Researcher: The target is a WXG100 family type VII secretion target from Paenibacillus.

Target sequence: MATPKVTLDYEGLKKQAGVILKQKTDFDTLIKNVKTTTLNLNQVWDDAAAKNFTEKVNAMDKTFTQFSEALKGLGDHMNNVSDKYKELSLAVIKAQSGF

Starting binder: DEKKERAKEELRSNKEQLASIRDSMRDLDGFLESFADKYSEAVDEEEDEDDEIESEIESLFERKEGVPSNLDSIFEELDDMFDEAIEALSRKSR

Backbone model:
């Protein structure tokens, strides 16, 4: 090939990986805040209603963990793909330059 | 009272944080789709022998499938729970 015609946005992919990993952190913080809120609701809300709210949150724990792990896995993989594409692009540039 | 107002503020803040996370997931879907489309265009215009990159792009979508299938339902229920609690705490005790 004489020249590359398309440059994949691997830097954009890496930026999105950073966003997703930050969202993992923000999600983990949200869940901690929600659980703190359940404790505060027990002080200001009907005992049965506050207990039901807490039980529903606890029933979601498995899904919350799965999502947090999925965000981390995805973000880490996006970083790996971005780095791999960057290495391939550099190799093509060197071969074309003859240096 | 003061504790009720604090709890309502926490619920509203939790609701806003949840909305931000849901928006971010939609943005990610759009980005990955656009990225894959751009790669397909590049392959169509020049014979790209890099099957590894195509496999890596496909793996990005597969990892996204690691997101629990019931997540949207869980987030909707959680959002409804926030609204219900805020409404209940906003009614006067009489």
């Amino acid at each position: 090939m004489a020249t590359p015609k398309v440059t994949l946005d691997y830097e954009g992919l890496k930026k999105q990986a950073g966003v997703i990993l930050k969202q993992k952190t923000d999600f983990d913080t949200l869940i901690k805040n929600v659980k703190t809120t359940t404790l505060n609701l027990n002080q200001v809300w009907d005992d049965a209603a506050a207990k039901n709210f807490t039980e529903k949150v606890n029933a979601m724990d498995k899904t919350f963990t799965q999502f947090s792990e999925a965000l981390k896995g995805l973000g880490d993989h996006m970083n790996n793909v971005s780095d791999k594409y960057k290495e391939l692009s550099l190799a093509v540039i060197k071969a074309q330059s003859g240096f | 009272d003061e504790k009720k107002e604090r709890a309502k503020e926490e619920l509203r803040s939790n609701k806003e944080q949840l909305a931000s996370i849901r928006d971010s997931m939609r943005d990610l879907d759009g980005f990955l789709e656009s990225f894959a489309d751009k790669y397909s265009e590049a392959v169509d215009e020049e014979e790209d022998e890099d099957d590894e990159i195509e496999s890596e792009i496909e793996s990005l979508f597969e990892r996204k499938e690691g997101v629990p299938s019931n997540l949207d339902s869980i987030f909707e229920e959680l959002d409804d729970m926030f609204d219900e609690a805020i409404e209940a705490l906003s009614r006067k005790s009489r």

Modeller: All structures and changes in binding here are computed, not measured.

Researcher: Binder N14, in helix 1, touches target L30, N33 and V34 and hydrogen-bonds to T37. Binder E56, in helix 2, meets target V81 and salt-bridges K84. What would you anticipate from N14T+E56M?

Modeller: A predicted decline. Threonine seems too short to reach T37, and methionine keeps the packing but cannot pair with K84. Either loss could matter.

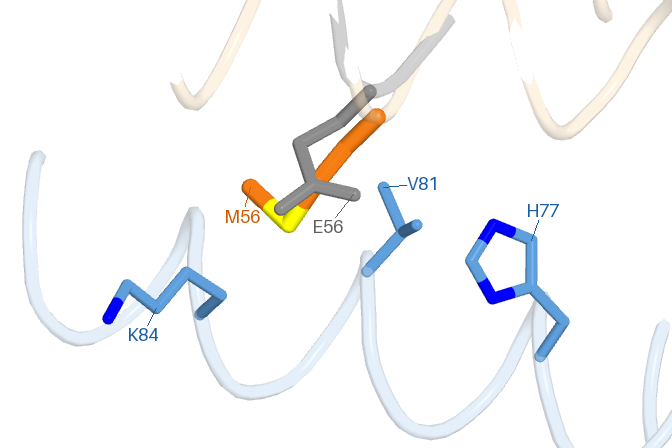
E56M beside target H77, V81 and K84, with the old side chain gray, the new one orange and target residues blue. Throughout, dashed lines are the polar contacts of just the one model drawn; some don't hold up in repeat predictions, and the text doesn't count them.

Researcher: Assume K3S+K38Y+D48V+S59Y. K3 touches target V44, K38 and D48 graze L8 and M1 respectively, and S59 hydrogen-bonds to H77. Is binding predicted to drop?

Modeller: No, it stays about level. Y38 gains packing and a backbone hydrogen bond at target T7, perhaps offsetting the lost H77 bond and looser V44 contact.

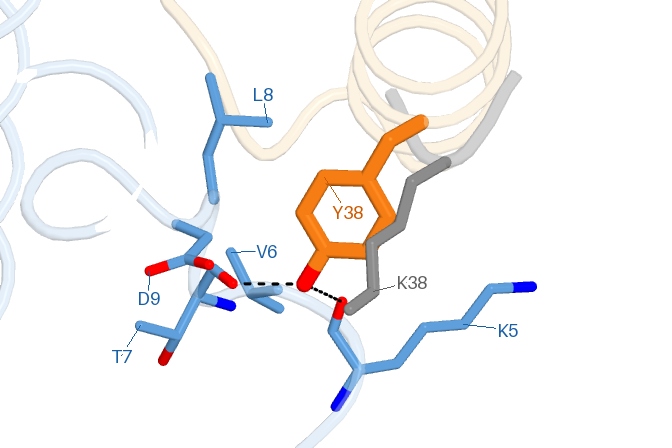
K38Y beside target residues K5 through D9.

Researcher: Is D48S+D50H+E77D+L89M likely to strengthen binding? The two loop aspartates hardly reach the target, while E77 touches its M60, and L89 its V44 and W45.

Modeller: No, it probably weakens it greatly. M89 trades those partners for L41, and helix 1 loses hydrogen bonds to target T37 and N40. No single cause stands out.

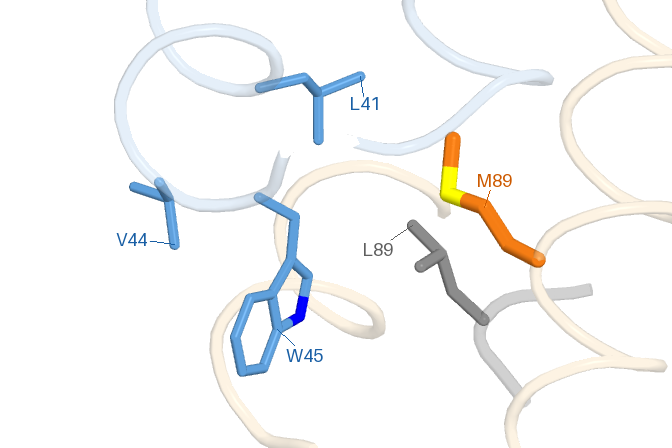
L89M with target L41, V44 and W45.

Researcher: I53 rests on target Y85 and L88, and L71 on F67. Is I53T+L71E predicted to improve on the current lead?

Modeller: No, it is a step backward. T53 keeps only L88, and E71 loses steady contact. A carboxylate probably suits the greasy F67 patch poorly.

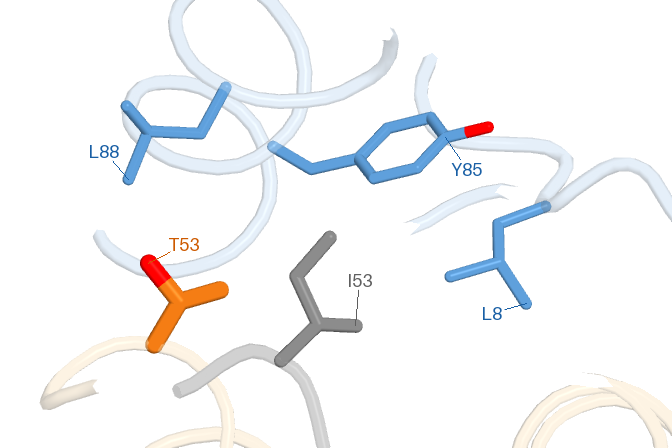
I53T with target L8, Y85 and L88.

Researcher: L18 touches target L30, and E45 has no steady partner. Classify the predicted effect of L18F+E45D: enhancing, neutral or detrimental?

Modeller: Strongly detrimental. F18 adds target F27 and I31, but contacts elsewhere slip, so the ring may crowd the interface. D45, still unpartnered, may also weaken its helix.

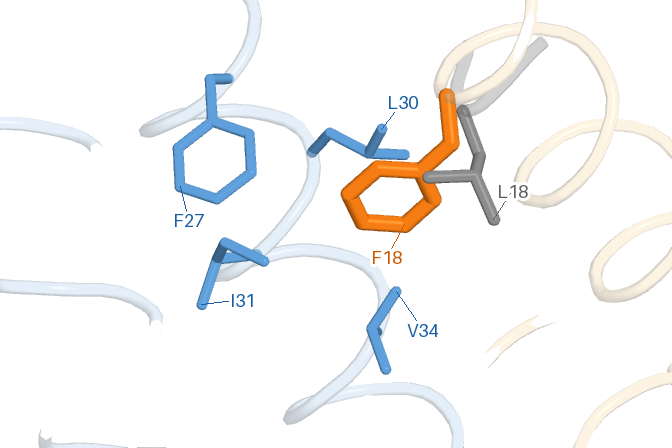
L18F among target F27, L30, I31 and V34.

Researcher: What would you expect from E45V+L71F, replacing that free glutamate and the leucine on target F67?

Modeller: Essentially no predicted change. V45 stays free. F71 touches target F27 and F67, but binder I21 and M25 lose F67, suggesting an even trade.

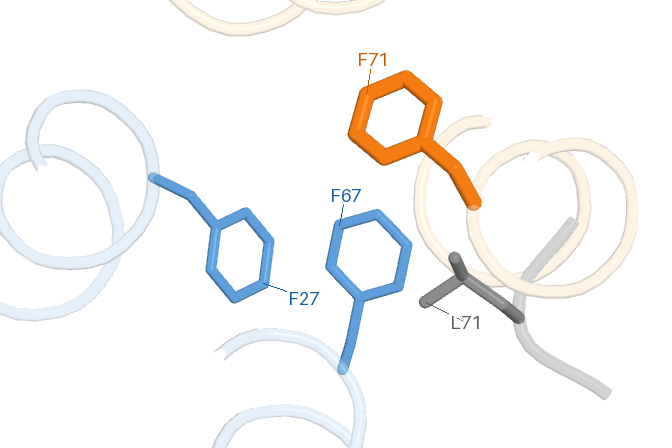
L71F near target F27 and F67, with the old binder laid onto the new pose.

Researcher: A7 brushes target L41 and V44, and F35 lies against L8 and L13. With A7M+F35I, is binding predicted to fall?

Modeller: No, it holds roughly steady. M7 reaches target T37, N40 and L41, while the smaller I35 gives up L13. These may cancel.

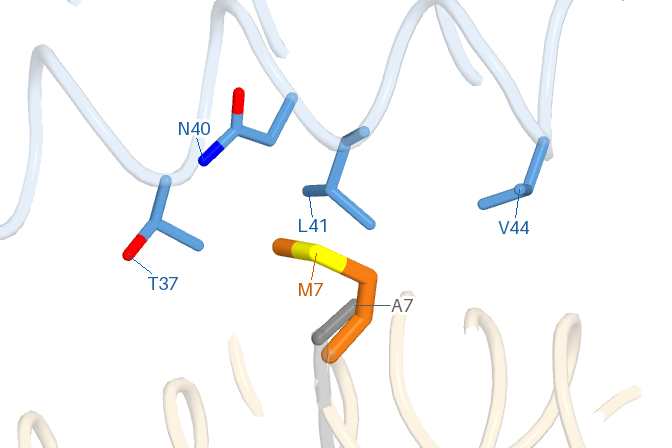
A7M beside target T37, N40, L41 and V44.

Researcher: D1 grazes target V44, and K38 grazes L8. L78 sits against target M60 and F64, and F82 against V34 and F53. Is D1H+K38M+L78S+F82M likely to help?

Modeller: No, predicted binding falls sharply. None of the new side chains packs firmly. Shrinking 78 and 82 probably leaves a gap against the target's hydrophobic face.

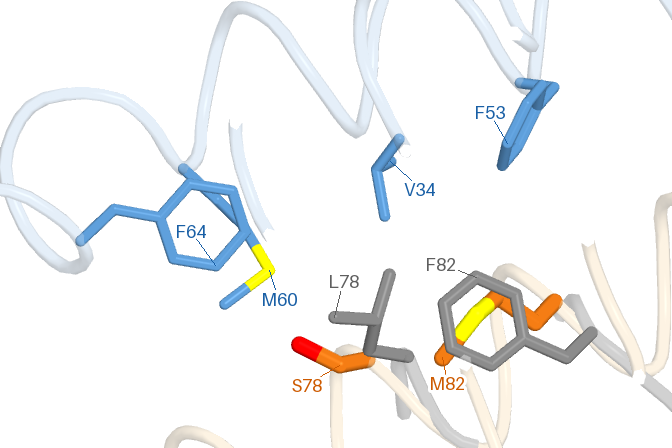
L78S+F82M facing target V34, F53, M60 and F64.

Researcher: Is A7G+M81W predicted to beat the current lead? A7 skims target L41 and V44, and M81 touches F53 and K56.

Modeller: No, it falls behind. W81 adds target M60, but hydrogen bonds to T37 and N40 disappear. Glycine may loosen helix 1, or tryptophan may be too bulky.

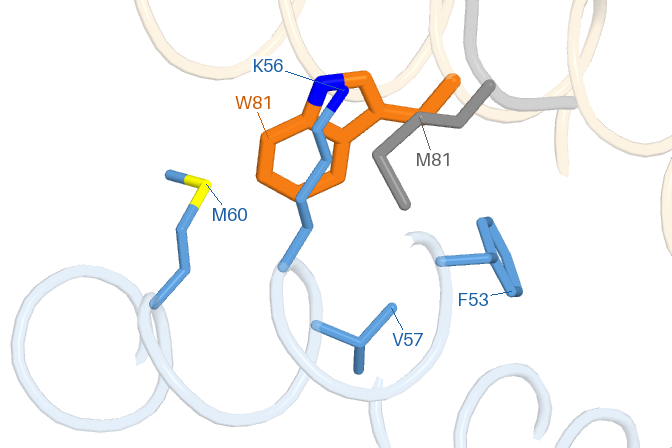
M81W with target F53, K56, V57 and M60.

Researcher: E45 is unpartnered, and A85 nestles against target W45 and F53. How would you classify E45L+A85K?

Modeller: As very detrimental in the prediction. L45 finds target V6, but K85 loses F53. Its charge probably fits this aromatic patch badly.

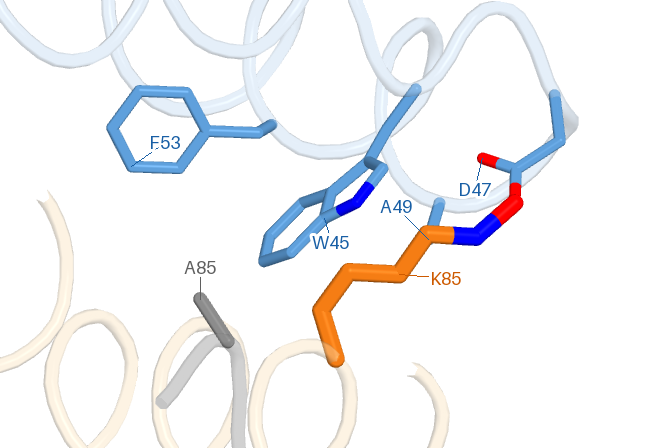
A85K near target W45, D47, A49 and F53.

Researcher: What do you anticipate from M25I+F31W+R63A+A85M? On the target, M25 touches F67; F31 touches G12, L13 and Q16; R63 touches L74 and H77; and A85 touches W45 and F53.

Modeller: A predicted improvement, making this the current lead. I25 adds target I20, Q23 and L71, W31 adds D9, and M85 adds A50. Broader packing plausibly outweighs A63 leaving H77 and binder N14 losing its T37 bond, though no edit earns the credit alone.

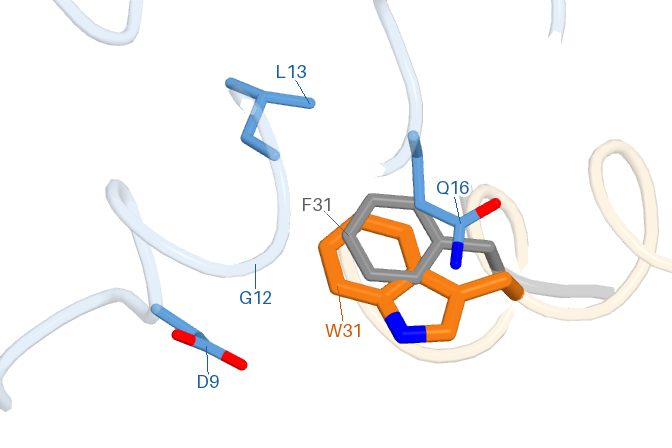
F31W against target D9, G12, L13 and Q16.

Researcher: In this lead, I57 touches target V81, and L78 touches F64. Assuming I57V+L78N, is binding predicted to drop?

Modeller: Yes, steeply. V57 retains V81, whereas N78 only brushes M60 and F64. A polar amide on that oily surface is the likelier cause.

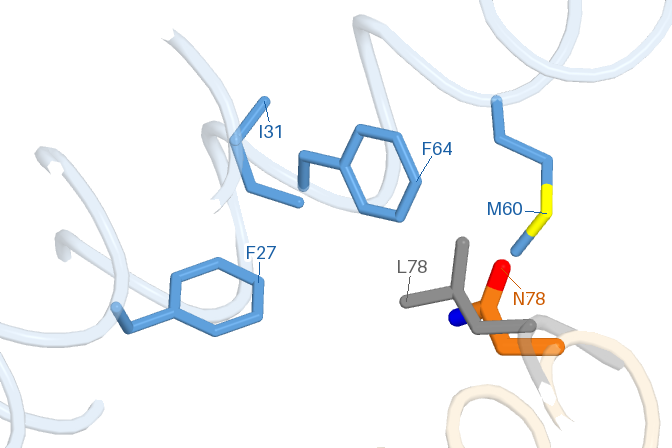
L78N among target F27, I31, M60 and F64.

Researcher: S24, Y39, A42 and A63 touch target Q23, L8, V6 and L74, respectively. Is S24W+Y39P+A42Q+A63D likely to tighten binding?

Modeller: No, it probably weakens it. W24 adds target V19, I20 and L71, and D63 hydrogen-bonds to H77, but positions 39 and 42 lose their hold. Proline may disrupt helix 1.

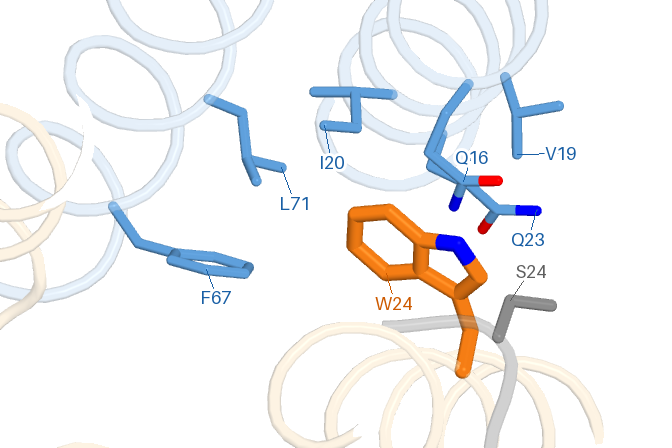
S24W with target Q16, V19, I20, Q23, F67 and L71.

Researcher: E10 hydrogen-bonds to target T37, Q17 touches L30, F35 touches L8 and L13, and M81 touches F53, K56 and V57. Is E10R+Q17L+F35I+M81Q a predicted improvement?

Modeller: No, it is a long step backward. L17 adds target D26, but R10 loses the hydrogen bond, I35 scarcely reaches L8, and the polar Q81 loses V57. The losses probably accumulate.

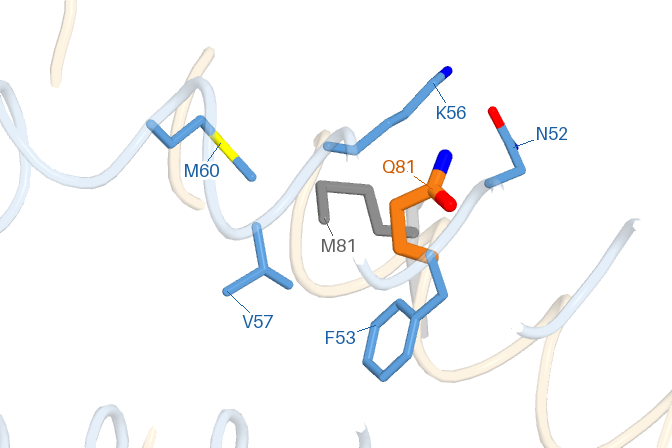
M81Q beside target N52, F53, K56, V57 and M60.

Researcher: How do you classify I57E+L78F, at the residues touching target V81 and F64?

Modeller: Detrimental, as modelled. F78 adds target I31 and V34, but E57 leaves V81, and binder E52 loses its salt bridge to K84. The new charge may be responsible, though the ring could also be too large.

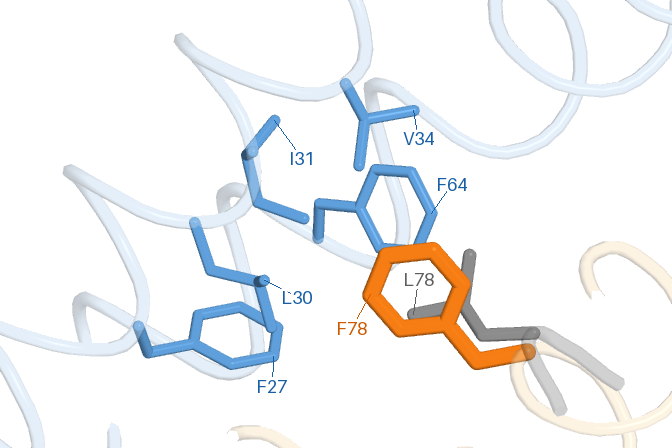
L78F among target F27, L30, I31, V34 and F64.

Researcher: L28 touches target Q16, I20 and M78, and E52 salt-bridges K84. What would you expect from L28M+E52W?

Modeller: About the same predicted binding. M28 swaps target Q16 for L74, and W52 lies on K84 and L88. Binder E56 takes over the salt bridge, which may compensate.

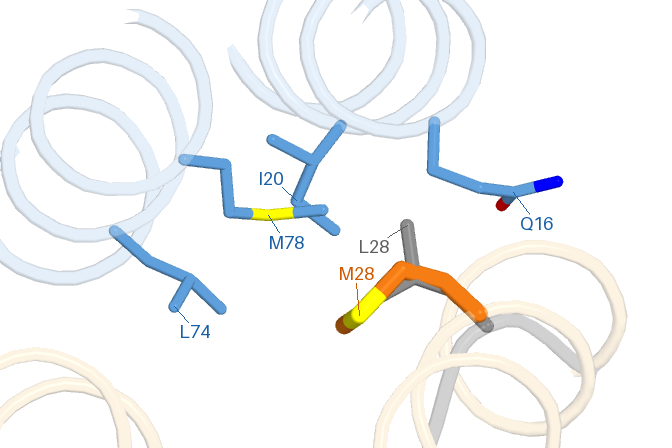
L28M with target Q16, I20, L74 and M78.

Researcher: L32 rests on target L74 and M78, and Y39 on L8. Under L32R+Y39H, is binding predicted to fall?

Modeller: Yes, by a lot. H39 keeps L8 and hydrogen-bonds to target Y85, but R32 loses M78. Charge among these hydrophobic residues is probably costly.

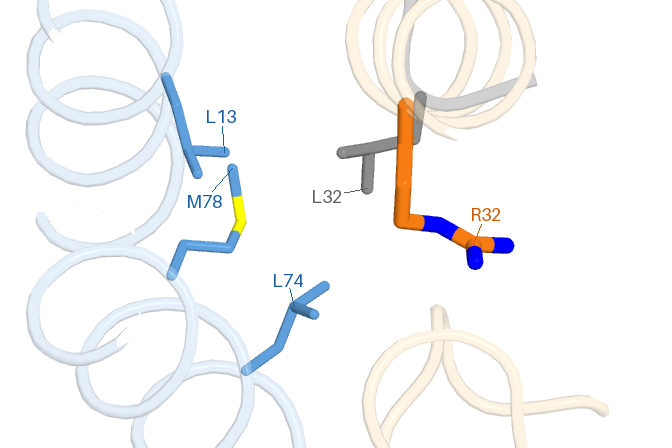
L32R near target L13, L74 and M78.

Researcher: A63 touches target L74, and L78 touches F64. Is A63H+L78N likely to strengthen binding?

Modeller: No, it probably weakens it severely. H63 adds target G73, and N78 still touches F64, so contacts explain little. Every variant with a polar residue at 78 fares very badly, which points to that position.

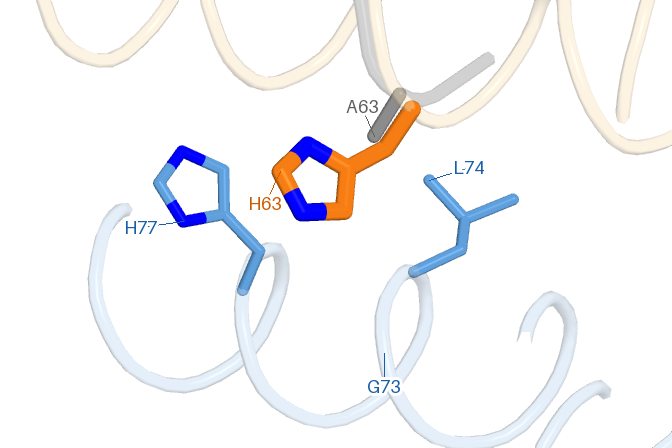
A63H beside target G73, L74 and H77.

Researcher: N14 now touches target L30 and V34, and E45 has no steady partner. Is N14Q+E45Q predicted to improve on the current lead?

Modeller: Yes, and it becomes the lead. Q14 keeps that packing and hydrogen-bonds to target T37 and the N33 backbone, while Q45 only grazes V6. Glutamine's extra reach at 14 is the likely reason, though the edits come together.

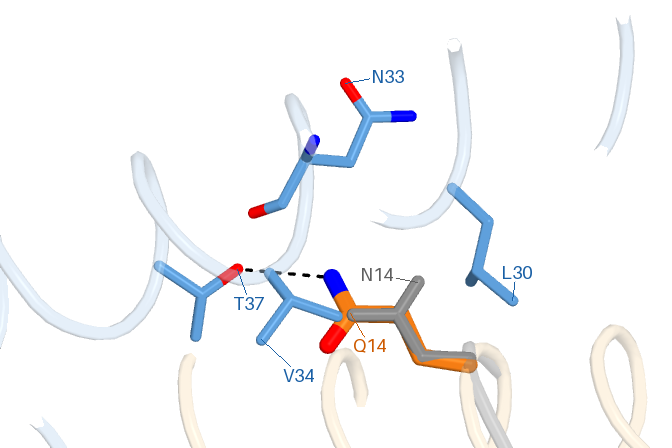
N14Q with target L30, N33, V34 and T37.

Researcher: Which design is best overall?

Modeller: That one, carrying M25I+F31W+R63A+A85M and N14Q+E45Q. It is predicted to bind better than the start, with a confidently modelled interface.

Final binder: DEKKERAKEELRSQKEQLASIRDSIRDLDGWLESFADKYSEAVDQEEDEDDEIESEIESLFEAKEGVPSNLDSIFEELDDMFDEMIEALSRKSR

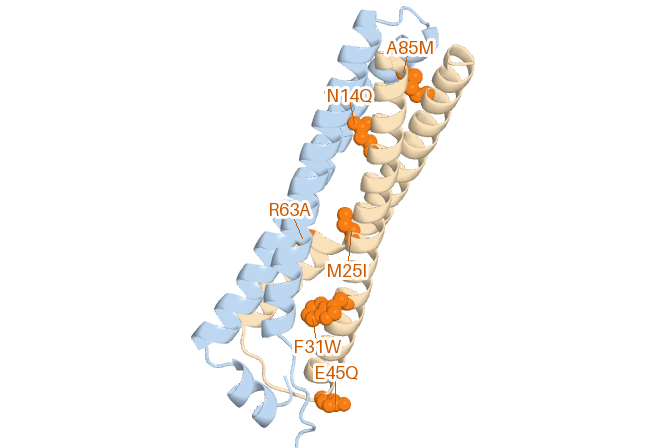
The final complex, with the target pale blue, the binder pale orange and side chains that differ from the start as orange spheres.

Researcher: What does this target want from a binder?

Modeller: The predictions favor a long hydrophobic face across two helices, though combined edits leave each position's share uncertain. In helix 1, I25 covers target I20, F67 and L71, W31 and F35 flank L13, and L32 meets L74 and M78. In helix 2, nonpolar residues at 57, 71 and 78 meet target V81, F67 and F64, while M81, F82 and M85 gather around F53, with M85 also on W45. Polar side chains suit the edge, where binder E10 and Q14 hydrogen-bond to target T37.

The predictions argue against polar residues at binder 78, charge at 32, 57, 71 or 85, and proline at 39. Bulk alone is no remedy: variants with larger aromatics at 18, 24, 78 or 81 gain local contacts yet lose predicted binding.